# A minibinder interface with Baculoviral IAP repeat-containing protein 5

A phenylalanine close to the N terminus marked this site on Baculoviral IAP repeat-containing protein 5 from Lygus hesperus. The site also included a later loop and a helix bearing hydrophobic and charged side chains. All structures and outcomes below were computed, and none was confirmed by experiment.

Target sequence: MEMSFNLGHPANRLVSFKRHKWIHKEDAPCSPLEMAKAGFVATRKDCAVCHYCKKELDYWEAVDVPWNEHKAHNPECPFVKYYATPPDQVLVIDALRLEKDRLIYQAELEHKKNAAEIEKQREAIRAAMEARGKHGKSKKKA

Starting binder: QSLTEEEEEEIARRLAEALREILEEHRNTPSSEEAYIKIINAIEEVFNENDYYSKYLLYRVFSEVL

Backbone model:
Amino acid sequence: MEMSFNLGHPANRLVSFKRHKWIHKEDAPCSPLEMAKAGFVATRKDCAVCHYCKKELDYWEAVDVPWNEHKAHNPECPFVKYYATPPDQVLVIDALRLEKDRLIYQAELEHKKNAAEIEKQREAIRAAMEARGKHGKSKKKA
Amino acid sequence: QSLTEEEEEEIARRLAEALREILEEHRNTPSSEEAYIKIINAIEEVFNENDYYSKYLLYRVFSEVL
């Protein structure tokens, strides 16, 4: 399930890197463990998505530090905002609050996407109505 | 998924009860893999029992309980 809560635990995110044959070794800064601790789930051998913010990052280099890349590419992610460094252990209440914030964040992303699409449609309609107005005489506001 | 308002409220009550029980005993304990699985199972059990899933309902319950 895309909305799987089990990915809130880093051990479950780590499994994804084995499944997708992540290209970087365990001794690299960009290791499967460091990727998982930074909130990432592997989607391909060199591509990962954050469980919380859904930011997708690819073309990972061995020297990349996952937490730093995460914060740099999406400082608004609820996970990187909640912690200064990748957490080793969280309390149950904090884990649940993070899942709540994940649901809120992802709902806001979908809302922004839908609103932008609606606005794009409205601008197209407005442009079409303006073009008709320039060809027609002043028959406004019926 | 077509549920009556009464059915939806019962699911919400079941979810809230399950989460409150977990929090009452575990609120300030480390979120071990085992503890996390218990939380997931409690949520999934309620939804599967009713053949129903709603992000909105879950968000509402989280907001109430947390």

The binder had 66 residues in three helices. Each variant was made from the running best, initially the starting design, and compared with it.

## The loop after the first helix

Carrying Pro30 to Ile and Glu33 to Arg, the binder was predicted to bind about as well as the running best, which stayed in place. Ile30 rested against target Gln89 as proline had. Arg33 exchanged a backbone hydrogen bond to target His9 for a hydrogen bond to Asn12, perhaps an even trade.

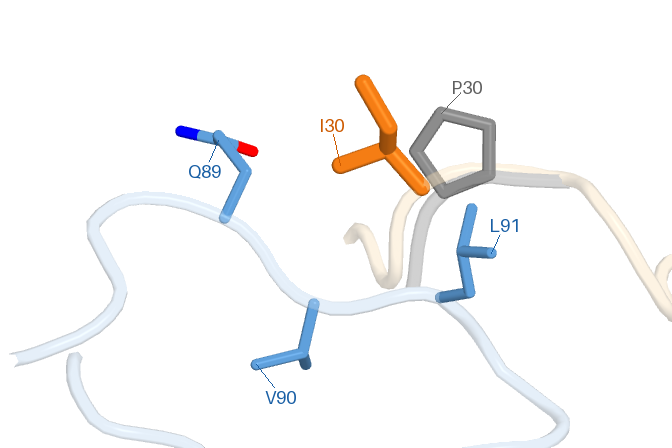
Pro30 to Ile beside target Gln89, Val90 and Leu91, with the old side chain gray, the new one orange and target residues blue. Dashes in these pictures mark polar contacts in a single prediction; the description keeps to bonds found in a majority of the models.

Relative to the running best, Leu23 to Phe with Arg27 to Tyr made a poorer predicted binder. Leu23 had lain against target Ile93 and Leu96. Arg27 had touched Ile93 and shared a backbone hydrogen bond with it, although it sat near the like charge of target Arg97. The variant could not be placed reliably, so crowding by the aromatic rings was only a conjecture.

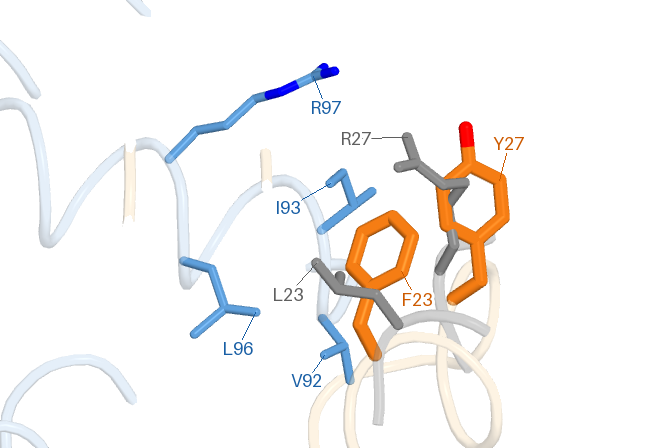
Arg27 to Tyr and Leu23 to Phe, with target Val92, Ile93, Leu96 and Arg97.

The modelled consequence of His26 to Val with Arg27 to Tyr was weakened binding. His26 had contacted target Val92, but its replacement's position was uncertain. Tyr27, common to both weakened variants, was the natural suspect, though it was never tested alone.

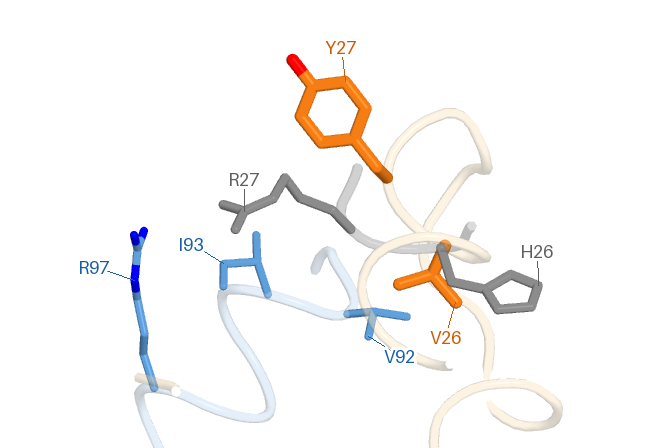
Arg27 to Tyr and His26 to Val near target Val92, Ile93 and Arg97, with the variant superimposed on the earlier pose.

## The second and third helices

With Tyr36 to His and Tyr59 to Ala, the binder was expected to bind more strongly, and it became the running best. His36 kept the hydrogen bond to the backbone of target Phe5 and stayed against Asn6, Gly8 and His9, but gave up contact with Ala95 and a hydrogen bond to Glu99. Ala59 met target Leu103, whereas tyrosine had met Ile104. Smaller side chains may have let the helices settle better, but neither change could be credited alone.

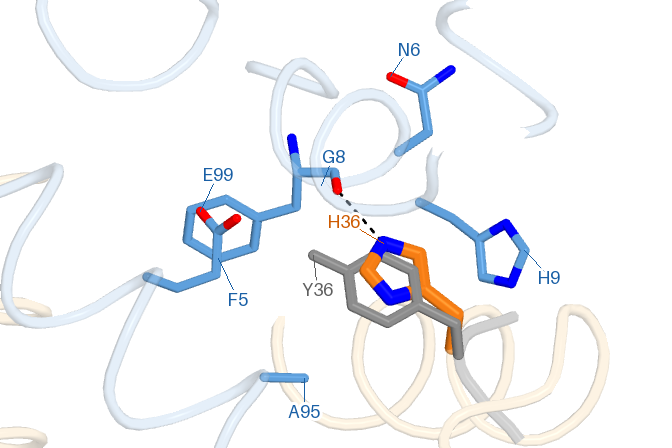
Tyr36 to His among target Phe5, Asn6, Gly8, His9, Ala95 and Glu99.

Asn48 to Leu and Leu66 to Glu made a much poorer predicted binder. Position 48 lost only a marginal contact with target Met1. Glu66, at the binder's C terminus, formed a salt bridge with target Arg97 but left Leu96, suggesting that the charge pair did not repay the lost hydrophobic contact.

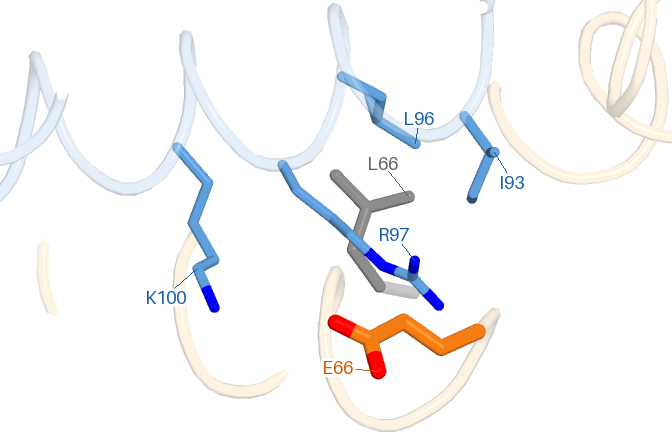
Leu66 to Glu, with target Ile93, Leu96, Arg97 and Lys100.

The computed consequence of Glu33 to Pro and Glu44 to Ala was greatly weakened binding. Pro33 retained target His9 but lost Ala11, and Ala44 no longer reached target Met3. Proline also lacks a backbone NH to donate, which may have mattered at this position.

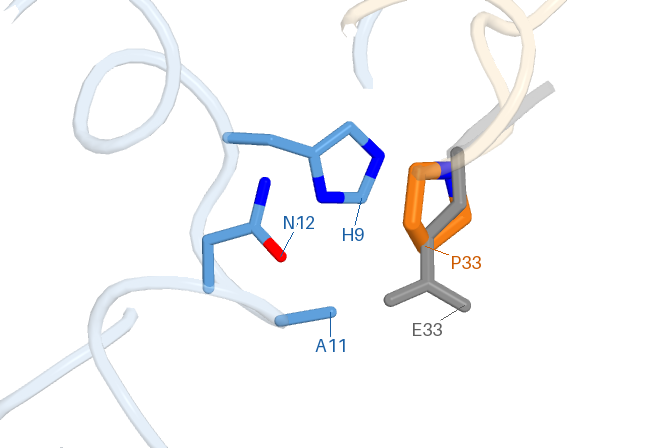
Glu33 to Pro beside target His9, Ala11 and Asn12.

Carrying Ser31 to Met and Lys55 to Pro, the binder was predicted to be stronger and became the running best. Met31 preserved the backbone hydrogen bonds to target His9 and Val90 and the contact with Val92, and also reached Ala95. Pro55 surrendered a salt bridge with target Glu110 and only grazed Leu103. The added nonpolar contact at position 31 was a plausible, though unisolated, source of the gain.

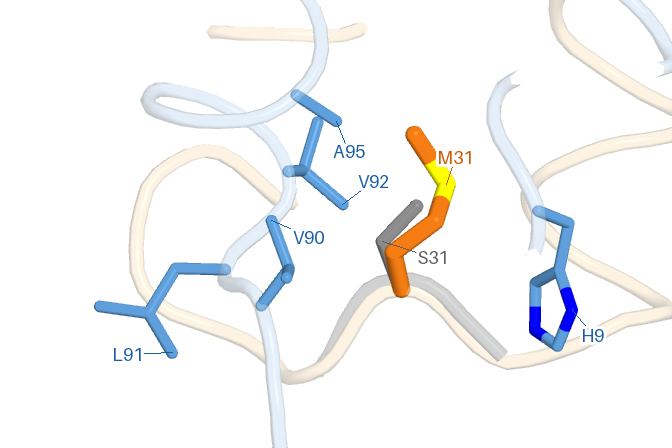
Ser31 to Met, with target His9, Val90, Leu91, Val92 and Ala95.

Relative to this design, Leu19 to Arg with Ser63 to Ala gave a far poorer predicted binder, with no dependable placement. Leu19 had made no consistent target contact, and Ser63 only brushed target Lys100 and Ile104, so the contacts did not explain the loss. Arginine may have disturbed the binder's own core.

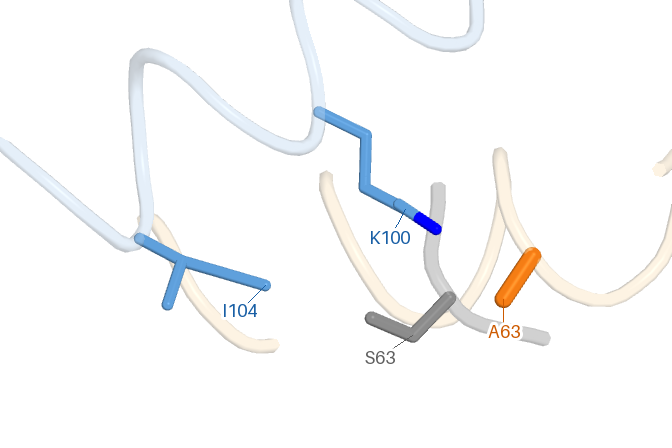
Ser63 to Ala near target Lys100 and Ile104.

Ile40 to Leu and Glu44 to Lys weakened modelled binding. Leu40 kept target Phe5 but lost Asn6, while Lys44 left target Met3 and merely skimmed Met1. Binder Phe47 also lost Met3, consistent with a looser hold on the target's N terminus.

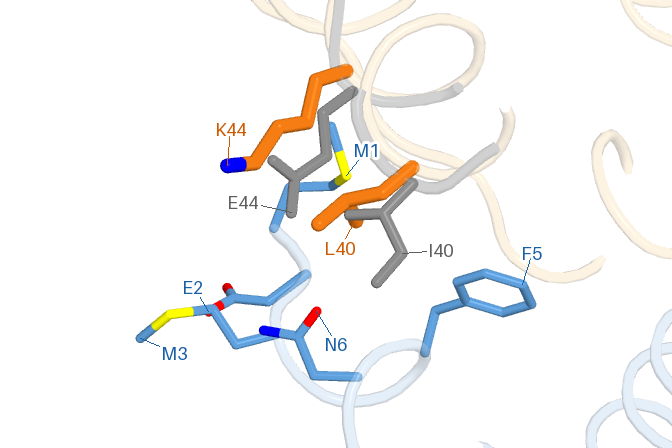
Ile40 to Leu and Glu44 to Lys along target Met1, Glu2, Met3, Phe5 and Asn6.

## The central loop and its flanking helices

With Thr29 to Tyr and Met31 to Asp, the binder was expected to be stronger, and both changes were carried forward. Tyr29 retained the backbone hydrogen bond with target Val92, and Asp31 kept the methionine's contacts, including Ala95. Nearby, binder Glu33 regained its backbone hydrogen bond to target His9, and binder Ile39 reached Val92. The gain may therefore have come from better seating of the loop.

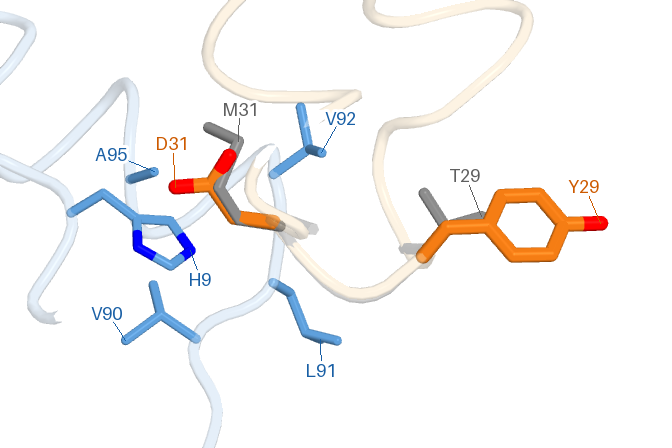
Met31 to Asp and Thr29 to Tyr, with target His9, Val90, Leu91, Val92 and Ala95.

Leu58 to Ile and Phe62 to His made a much poorer predicted binder, whose position was unresolved. Leu58 had contacted target Leu103, and Phe62 had covered Leu96, Glu99, Lys100 and Leu103. A polar ring probably suited that largely aliphatic patch badly, though the branched Ile58 could also have strained its helix.

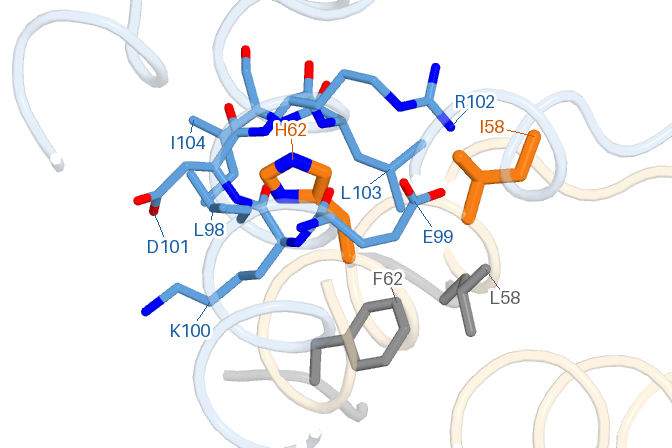
Phe62 to His and Leu58 to Ile beside target Leu98 through Ile104, with the variant superimposed on the earlier pose.

The computed consequence of His26 to Lys and His36 to Tyr was sharply weakened binding. Lys26 kept only a slight contact with target Val92. Tyr36 recovered target Ala95 and the hydrogen bond to Glu99, while binder Glu33 lost Ala11 and binder Ile43 lost Met3. The result again suggested that histidine suited position 36 despite its shorter reach, although Lys26 could have been responsible.

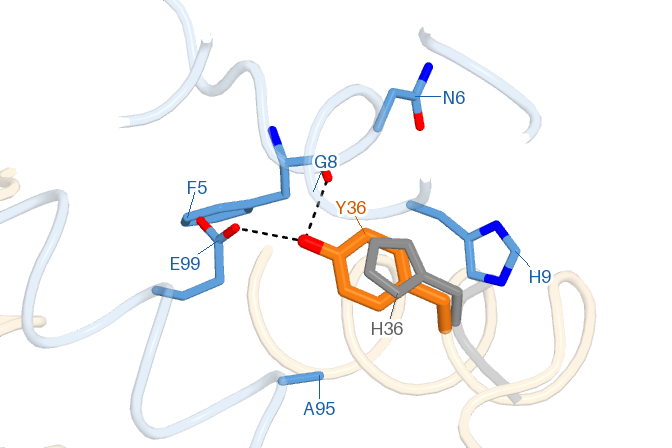
His36 to Tyr among target Phe5, Asn6, Gly8, His9, Ala95 and Glu99.

Carrying Glu33 to Ala and Ile43 to Thr, the binder was predicted to be far weaker and could not be positioned with confidence. Glu33 had engaged target His9 and Ala11, and Ile43 had lain against Met3. Both replacements were smaller, and threonine more polar, so either may have removed useful packing.

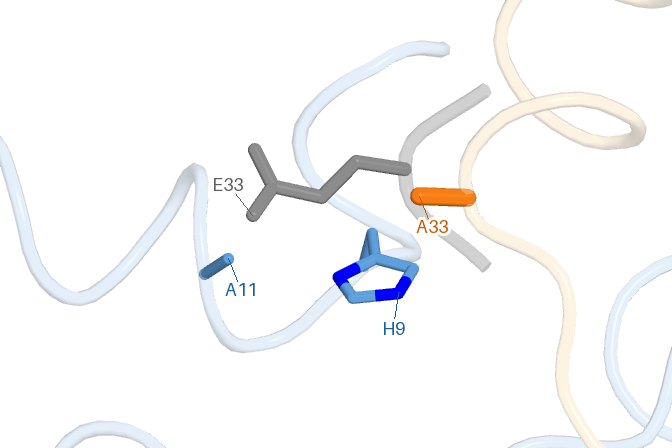
Glu33 to Ala beside target His9 and Ala11.

Relative to the running best, Ser32 to Gln with Glu44 to Arg made a much poorer modelled binder. Serine had only brushed target His9, whereas Gln32 reached Leu91 and Val92 and hydrogen-bonded to the Val92 backbone. However, binder Arg27 lost its backbone bond and packing with target Ile93, and Arg44 scarcely met Met3. The new contacts may have displaced more valuable ones.

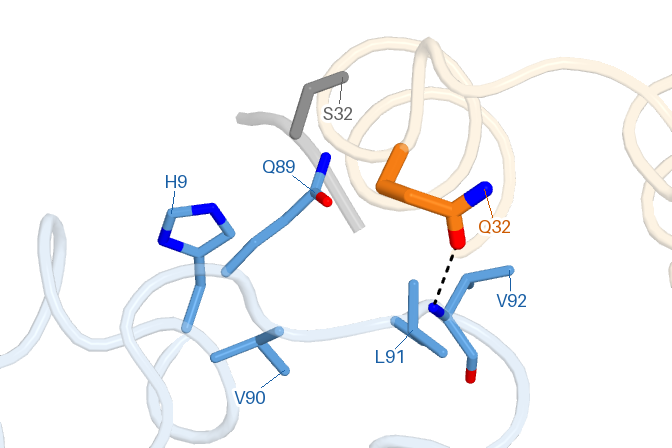
Ser32 to Gln, with target His9, Gln89, Val90, Leu91 and Val92.

Ser32 to Thr and Phe62 to Leu strengthened predicted binding and gave a new running best. Thr32, like serine, lay at the fringe of target His9. Leu62 kept target Leu96, Glu99 and Lys100 but no longer reached Leu103. The contacts offered no clear reason for the gain, though leucine may have fitted the patch more easily.

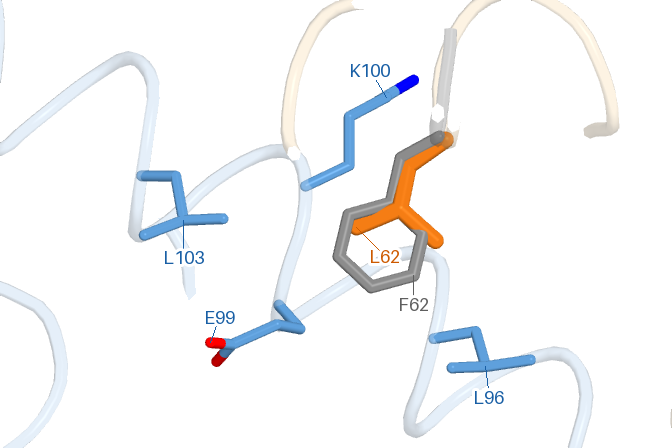
Phe62 to Leu against target Leu96, Glu99, Lys100 and Leu103.

With Ile43 to Leu and Leu62 to Lys, the binder was expected to be much weaker, and it adopted a different pose. Leu43 left target Met3 and only grazed Leu96, and Lys62 had no lasting target contact. A positive charge was probably ill suited to a position beside target Leu96 and Lys100.

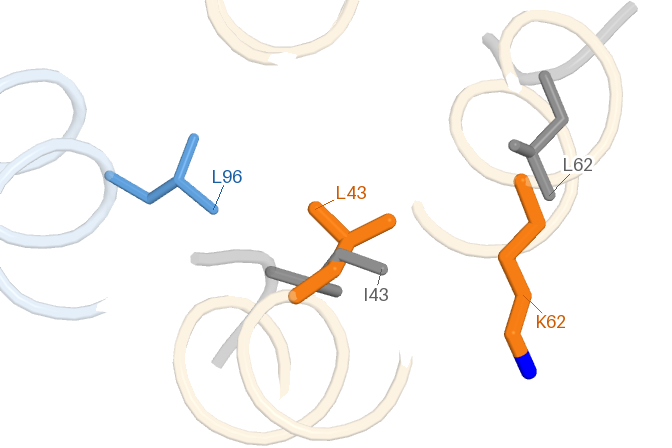
Leu62 to Lys and Ile43 to Leu near target Leu96, with the old binder superimposed on the new pose.

## The interface as a whole

The overall best design carried Tyr29, Asp31, Thr32, His36, Pro55, Ala59 and Leu62. It was predicted to bind far better than the starting design, with a confidently modelled interface.

Final binder: QSLTEEEEEEIARRLAEALREILEEHRNYPDTEEAHIKIINAIEEVFNENDYYSPYLLARVLSEVL

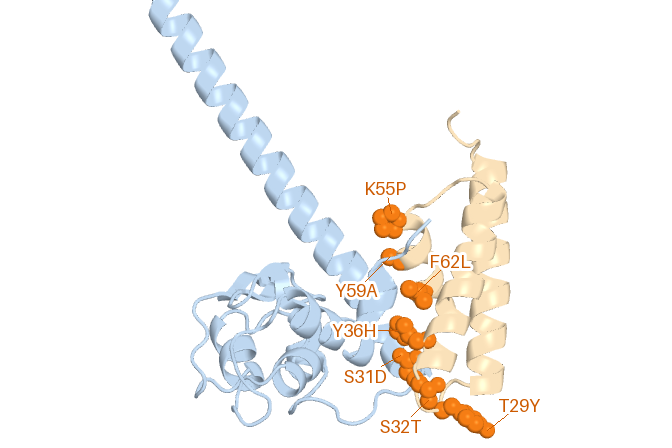
The final complex, with the target pale blue, the binder pale orange and side chains differing from the start as orange spheres.

Because changes came in pairs, preferences at single positions remained inferences. The predictions favored a loop held by backbone hydrogen bonds, from binder positions 27, 29 and 31 to target Ile93, Val92, and Val90 and His9, respectively. Positions 29 and 31 accepted varied side chains, with Tyr and Asp the preferred pair, while Arg was best retained at 27 and a small residue at 32.

Along the target's N-terminal segment, the predictions favored binder His36 against Phe5 through His9, Ile39 and Ile40 against Phe5, and Ile43 and Glu44 against Met3. Position 33 appeared to need a long side chain, Glu or Arg. Around target Ile93, Leu96 and Leu103, they favored aliphatic residues: Leu at binder positions 23, 58, 62 and 66, and Ala at 59.

The predictions disfavored variants with polar or charged residues at 62 or 66, Tyr at 27, Pro or Ala at 33, Arg at 19, or any tested replacement of His26, Ile43 or Glu44. An added salt bridge or hydrogen bond did not compensate when existing packing was lost.